Designing a minibinder against a Rotaria pentatricopeptide repeat protein

How do you cover a helical surface where greasy side chains sit beside charged ones? Hiding the greasy groups from water pays, but burying a charge without a partner costs energy. That is the problem an 84-residue minibinder faces at this site on a pentatricopeptide repeat-containing protein from Rotaria. Every structure and outcome here is a computed prediction, not a lab measurement.

Target sequence: MSEEALDLFEQMHLNLNNITYSIVFNACAQLANDRAMKIGKQLLDEMPNNYRNDNTVLNSAIHMLMKFGDVQGAERIFNLIKKKDIITYGAMMKGNFY

Starting binder: MSRRKRRRAFRYLREFLAAQDIDGPLASVIRERVERAFDRAENTGDPGETLADILDELLEELLEIARRRRRRRRRRRRRRRRRR

Each variant is made from and compared with the parent sequence, the best design so far. Target residues are always marked as such; all others are the binder's.

Problem: L55K/D56A/L62F edits helix 3, where L55 touches target K94, D56 forms a salt bridge with it, and L62 meets target I86. Should we be worried or hopeful?

Solution: Worried. Binding is predicted to worsen, with no reliable pose. Removing an acid while adding a lysine near the target's lysine may create repulsion.

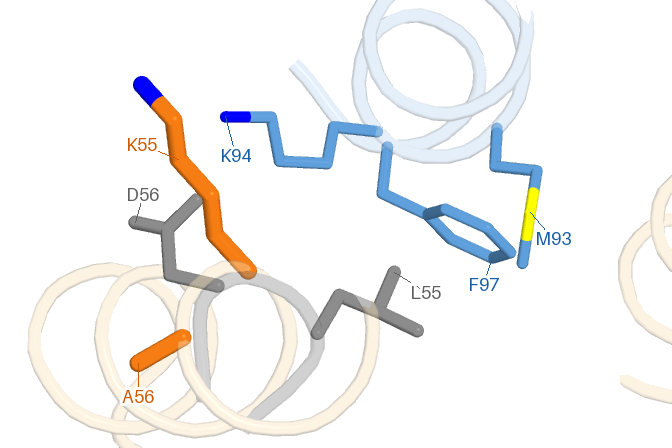
L55K/D56A laid onto the parent's pose near target M93, K94 and F97, with old side chains gray, new ones orange and target residues blue. Each close-up shows one of several predicted models, with close polar atoms joined by dashes; the text goes by what most predictions agree on, which may be fewer bonds.

Problem: K5G/F38W changes residues on helices 1 and 2 that both touch target F97. Is it deleterious?

Solution: No, it is predicted to be about neutral, so the parent sequence stays. W38 keeps the contact, while G5 only grazes target N96. A41 and E42 reach target F97, perhaps offsetting contacts lost by E15, L59 and L62.

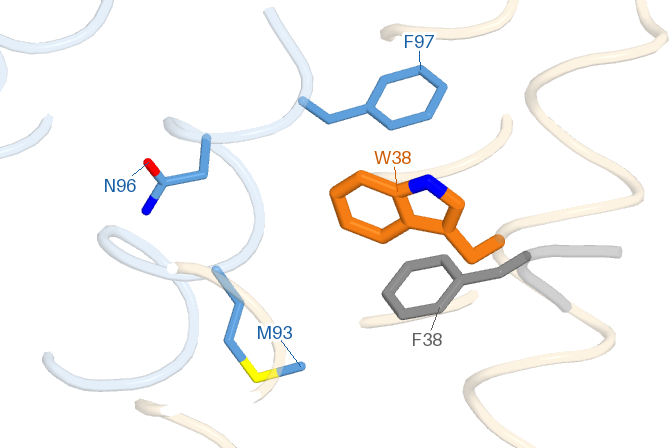
F38W beside target M93, N96 and F97.

Problem: A9I/A18R/D56G replaces helix 1's A9, against target F97, and A18, which has no lasting contact, plus the salt-bridging D56. Is this the better binder?

Solution: No, predicted worse, and its placement is uncertain. Glycine removes the salt bridge and may loosen helix 3, though the three effects cannot be separated here.

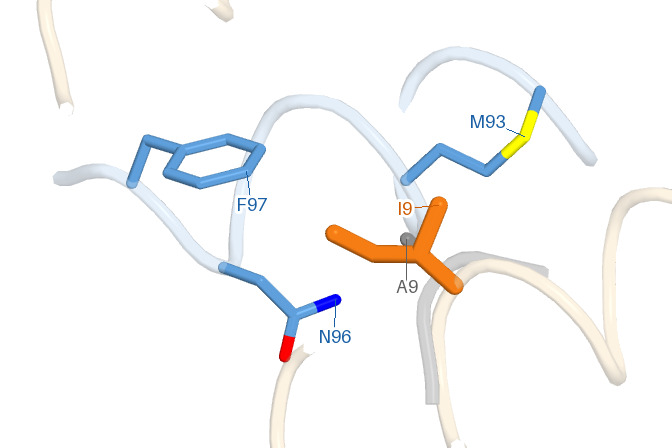
A9I beside target M93, N96 and F97.

Problem: K5Q/Y12L/G48D alters K5 and G48, both near target F97, and helix 1's Y12, which hydrogen-bonds to target E75 and rests on target F78 and M92. Stronger or weaker?

Solution: Weaker, by prediction, with no dependable pose. Leucine cannot make that hydrogen bond, and aspartate may sit poorly near an aromatic ring.

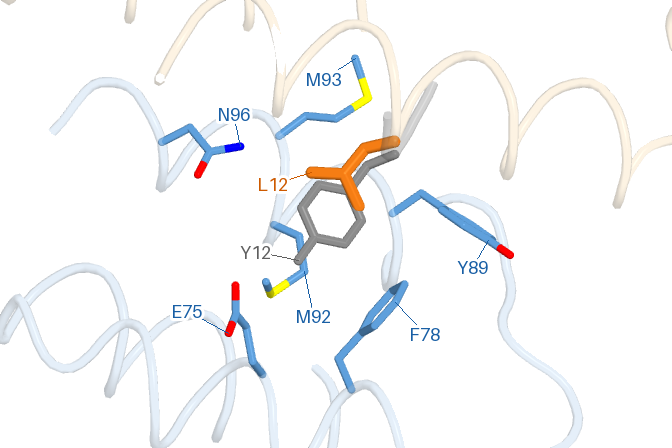
Y12L with target E75, F78 and M92.

Problem: Y12L alone removes the ring lying on target F78 and M92 and the hydroxyl bonded to target E75. Is it affinity-enhancing or affinity-reducing?

Solution: Expected to be reducing, and the binder has no settled position. In this parent sequence, leucine's greasiness apparently cannot replace what tyrosine supplies.

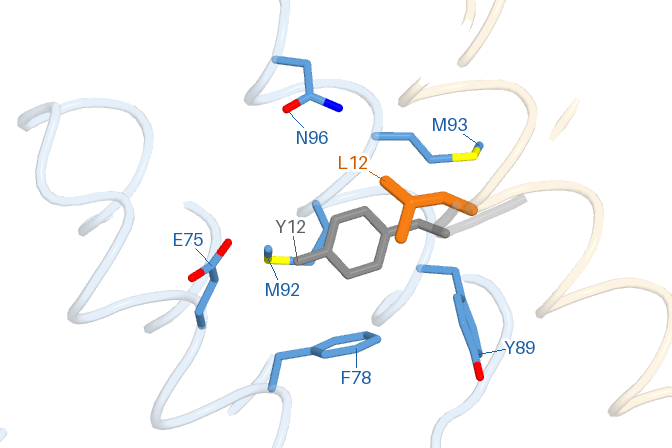
Y12L among target E75, F78, Y89 and M92.

Problem: Y12L/D53T/D56G replaces the partners of target E75 and K94, along with helix 3's D53, which has no regular partner. Does affinity go up or down?

Solution: Down, as computed, without a trustworthy pose. Y12L already hurts alone, so this says little about the other two edits.

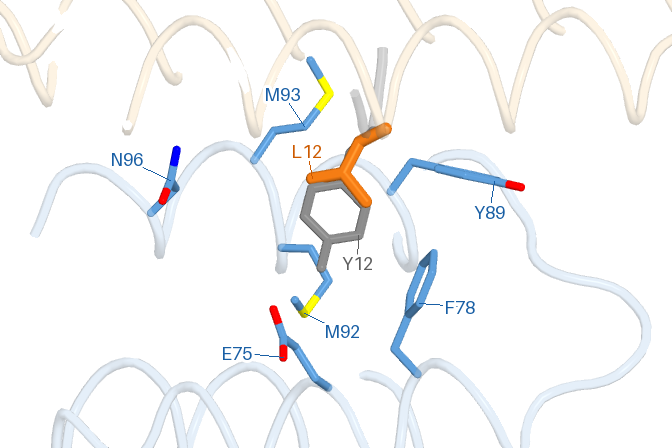
Y12L facing target E75, F78 and M92.

Problem: K5M/Y12V/F16M runs along helix 1, from K5 on target F97, through Y12 on target F78, to F16 on target I86 and Y89. Is it cause for hope or concern?

Solution: Concern. Binding is predicted to weaken, and no clear arrangement emerges. Two rings disappear, and valine is a poor helix former, either of which could contribute.

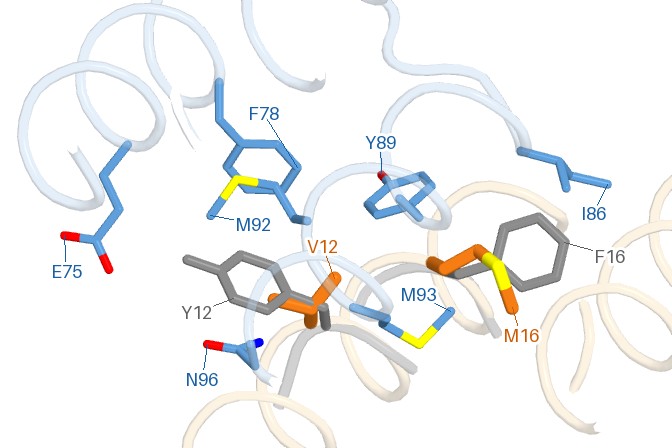
Y12V/F16M with target E75, F78, I86 and Y89.

Problem: Y12E puts an acid where tyrosine bonds to target E75 and touches target F78 and M92. Is it deleterious?

Solution: Yes, it is predicted to be, and the pose is unresolved. Glutamate probably repels target E75 and covers the nonpolar neighbors poorly.

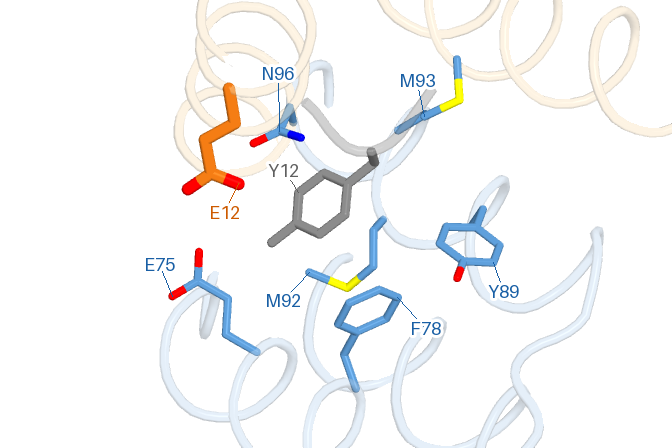
Y12E laid onto the parent's pose near target E75, F78 and M92.

Problem: A9I alone enlarges the alanine resting against target F97. Is this variant the better binder?

Solution: Yes, predicted better, and A9I is carried forward. I9 reaches target M93, N96 and F97, probably filling space that alanine leaves empty. A52 also gains target F97, while K5, L13 and E15 lose contacts. The earlier setback with A9I/A18R/D56G therefore points to its companion edits.

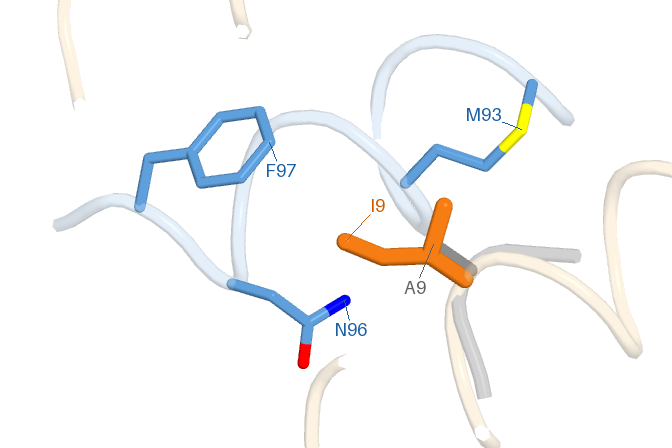
A9I with target M93, N96 and F97.

Problem: R8Q shortens a helix 1 arginine that touches target V71 and hydrogen-bonds to target N96. Stronger or weaker than the parent sequence?

Solution: Weaker in the prediction, with uncertain docking. Glutamine can also hydrogen-bond, so arginine's reach or charge may be what matters.

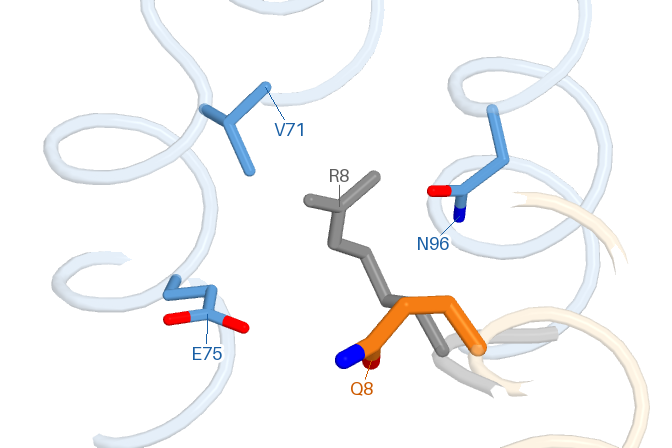
R8Q near target V71, E75 and N96.

Problem: R8I/Y12I/G48W replaces the hydrogen-bond partners of target N96 and E75, plus the helix 3 glycine skimming target F97. Does it enhance or reduce affinity?

Solution: It is expected to reduce it greatly, leaving no credible pose. Isoleucine's side chain can make neither hydrogen bond, and tryptophan may crowd the interface.

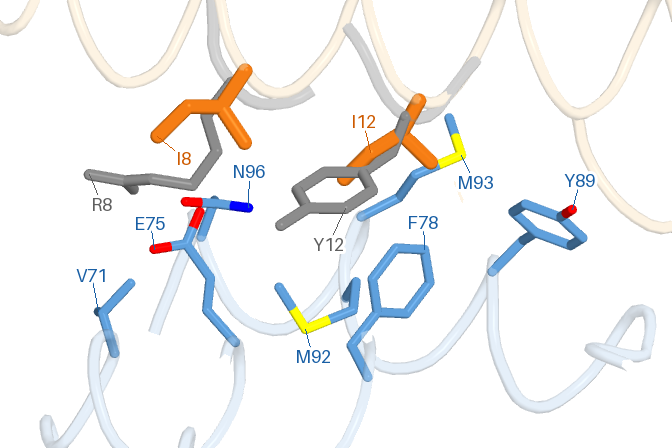
R8I/Y12I with target V71, E75, F78 and N96.

Problem: L13V/L55Y/L59V changes three leucines around target M93. L13 brushes it from helix 1, while on helix 3 L55 also meets target K94 and F97, and L59 target I86. Does affinity move up or down?

Solution: Far down, as modelled, and the binder cannot be placed reliably. The valines may leave gaps, while tyrosine may be too large for its slot.

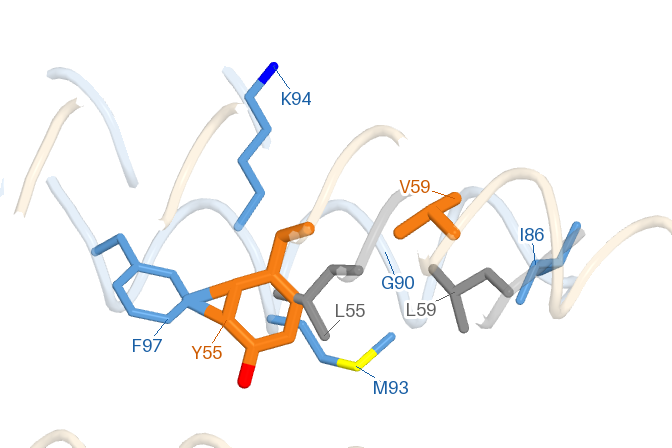
L55Y/L59V with target I86, M93, K94 and F97.

Problem: L55D swaps the leucine against target M93, K94 and F97 for an acid. Should we welcome it or worry?

Solution: Worry. Predicted binding falls sharply, with no convincing pose. Despite the nearby lysine, this position seems to need a nonpolar side chain, since burying aspartate strips away its water.

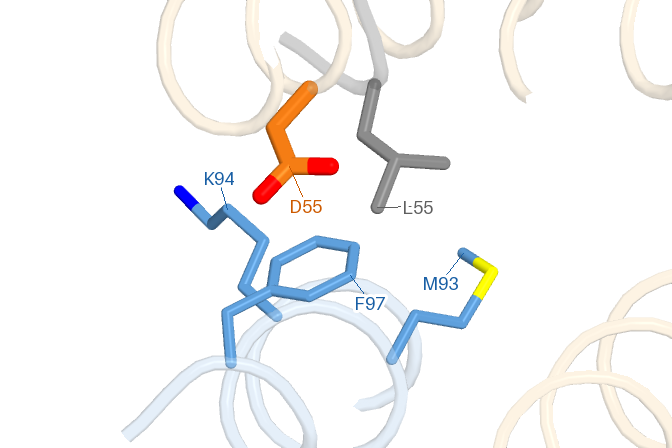
L55D laid onto the parent's pose near target M93, K94 and F97.

Problem: F16L/A52R trims the ring on target I86 and Y89 and lengthens the helix 3 alanine on target F97. Is it deleterious?

Solution: No, it is predicted to be highly advantageous, and both edits are kept. L16 retains both partners, while R52 lies against target F97 and Y98 and hydrogen-bonds to the backbone of target F97. K5 gains a bond to the backbone of target N96, though R11 loses a salt bridge to target E75. Arginine plausibly secures this end of the site, but neither edit is tested alone.

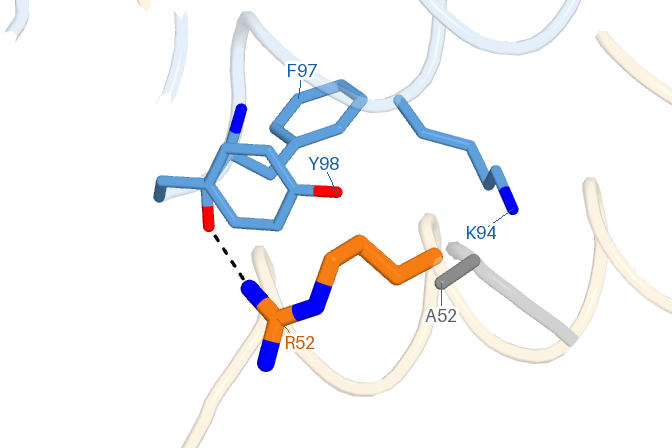
A52R with target K94, F97 and Y98.

Problem: G48L adds a side chain where glycine only grazes target F97. Is this the better binder?

Solution: No, predicted worse. L48 does reach target F97, and R11 regains its salt bridge, but R52 loses its backbone hydrogen bond and its contact with target Y98. Leucine appears to displace a more useful neighbor.

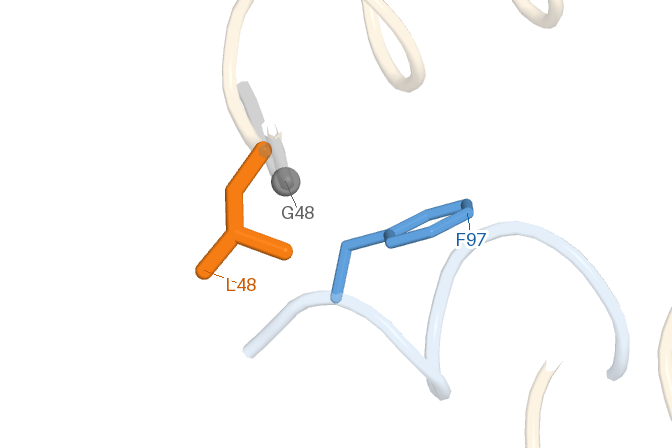
G48L beside target F97.

Problem: E15D/L59Y edits helix 1's E15, lying on target Y89, and L59, now against target G90 and K94. Stronger or weaker?

Solution: Much weaker, by prediction. D15 still touches target Y89, but Y59 shifts to target I86 and I87, while L62 loses target I86 and Y12 loses target Y89. The ring may be too bulky to sit over the target's glycine.

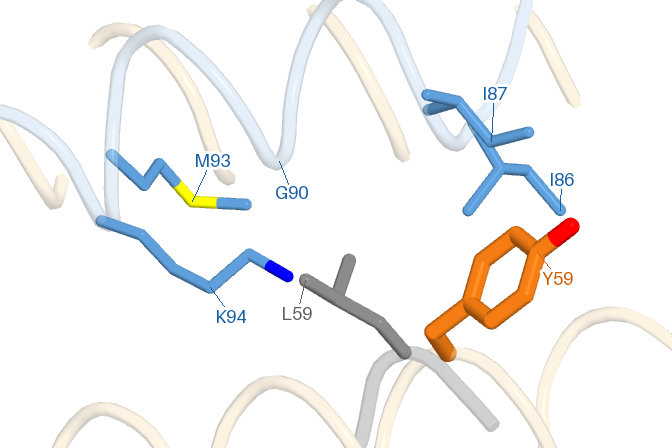
L59Y with target I86, I87, G90 and K94.

Problem: Y12L/L51Y/D56G replaces Y12, now on target F78, Y89, M92 and M93, helix 3's L51, on target F97, and D56, paired with target K94. Is it affinity-enhancing or affinity-reducing?

Solution: Expected to be enhancing, and all three edits join the parent sequence. L12 and Y51 keep their predecessors' partners, G56 hardly reaches target K94, and K5 gains target F97 as F38 loses it. Y12L hurts in the starting design, but here tyrosine no longer shows its bond to target E75, so it may be cheaper to replace. The contacts do not reveal which edit brings the gain.

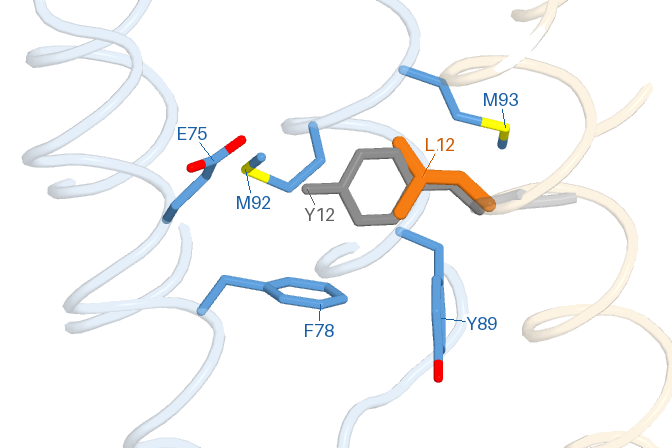
Y12L with target F78, Y89, M92 and M93.

Problem: G56M/L63V edits helix 3 at the glycine skimming target K94 and the leucine covering target I86 and I87. Does it push affinity up or down?

Solution: Steeply down, as computed. M56 makes little contact with target K94, V63 misses target I87, and L62 loses target I86. The shorter valine may loosen this end of the interface, though methionine could share the blame.

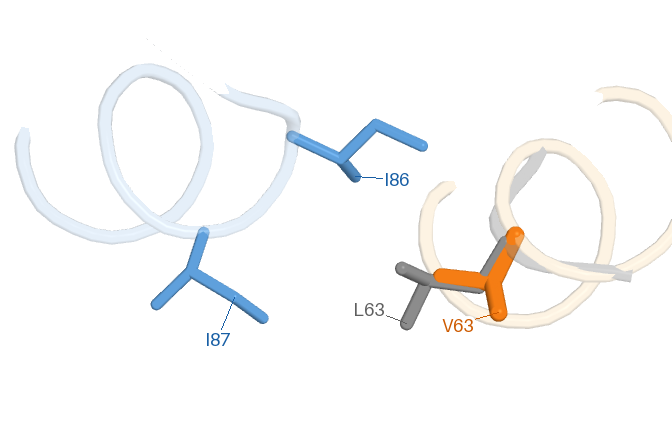
L63V beside target I86 and I87.

Problem: E15F puts a ring in place of the glutamate lying on target Y89. Should we be hopeful or worried?

Solution: Worried. Binding is predicted to be far worse, and without a reliable pose, the contacts cannot explain why.

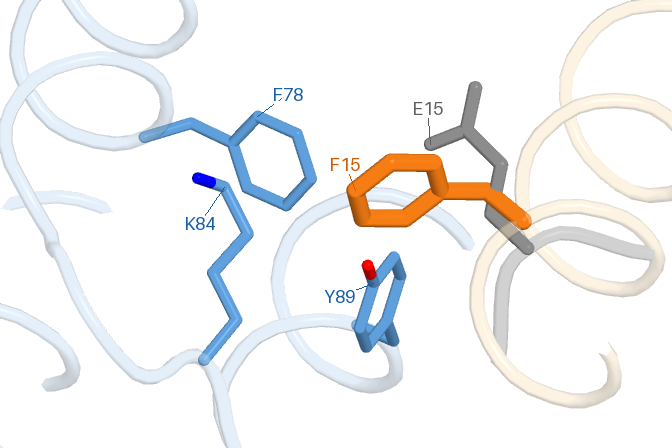
E15F laid onto the parent's pose near target F78, K84 and Y89.

The best design overall carries A9I/Y12L/F16L/L51Y/A52R/D56G and is predicted to bind far better than the start.

Final binder: MSRRKRRRIFRLLRELLAAQDIDGPLASVIRERVERAFDRAENTGDPGETYRDILGELLEELLEIARRRRRRRRRRRRRRRRRR

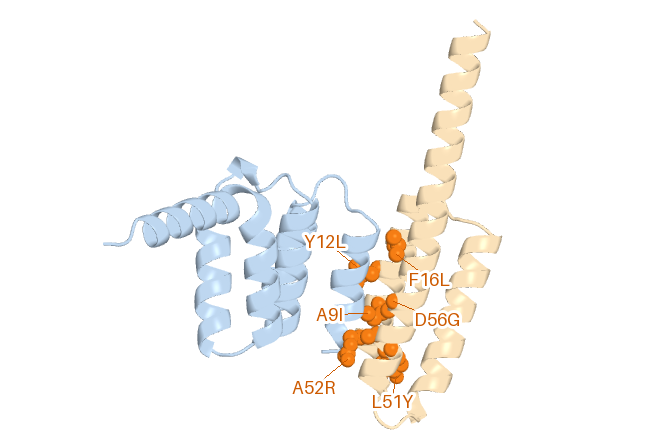
The whole final complex, with the target pale blue, the binder pale orange and side chains that differ from the start as orange spheres.

For this target, the predictions favor a nonpolar face built from helices 1 and 3. Isoleucine at 9 and leucine at 55 cover target M93 and F97, with Y51 also on that ring. Leucines at 16, 59, 62 and 63 surround target I86. Position 12 takes a large, mostly nonpolar side chain against target F78 and M92: tyrosine in the starting design, with leucine accepted alongside later edits.

Around that face, the predictions favor long polar side chains: K5 and R8 bonding to target N96, R52 bonding to the backbone of target F97, and E15 lying on target Y89. The salt bridge from 56 is dispensable in the final setting. They disfavor acids at 12 or 55, glutamine at 8, phenylalanine at 15 and bulk at 48. Less certainly, because those edits come in groups, they also disfavor replacing the leucines at 59 and 63.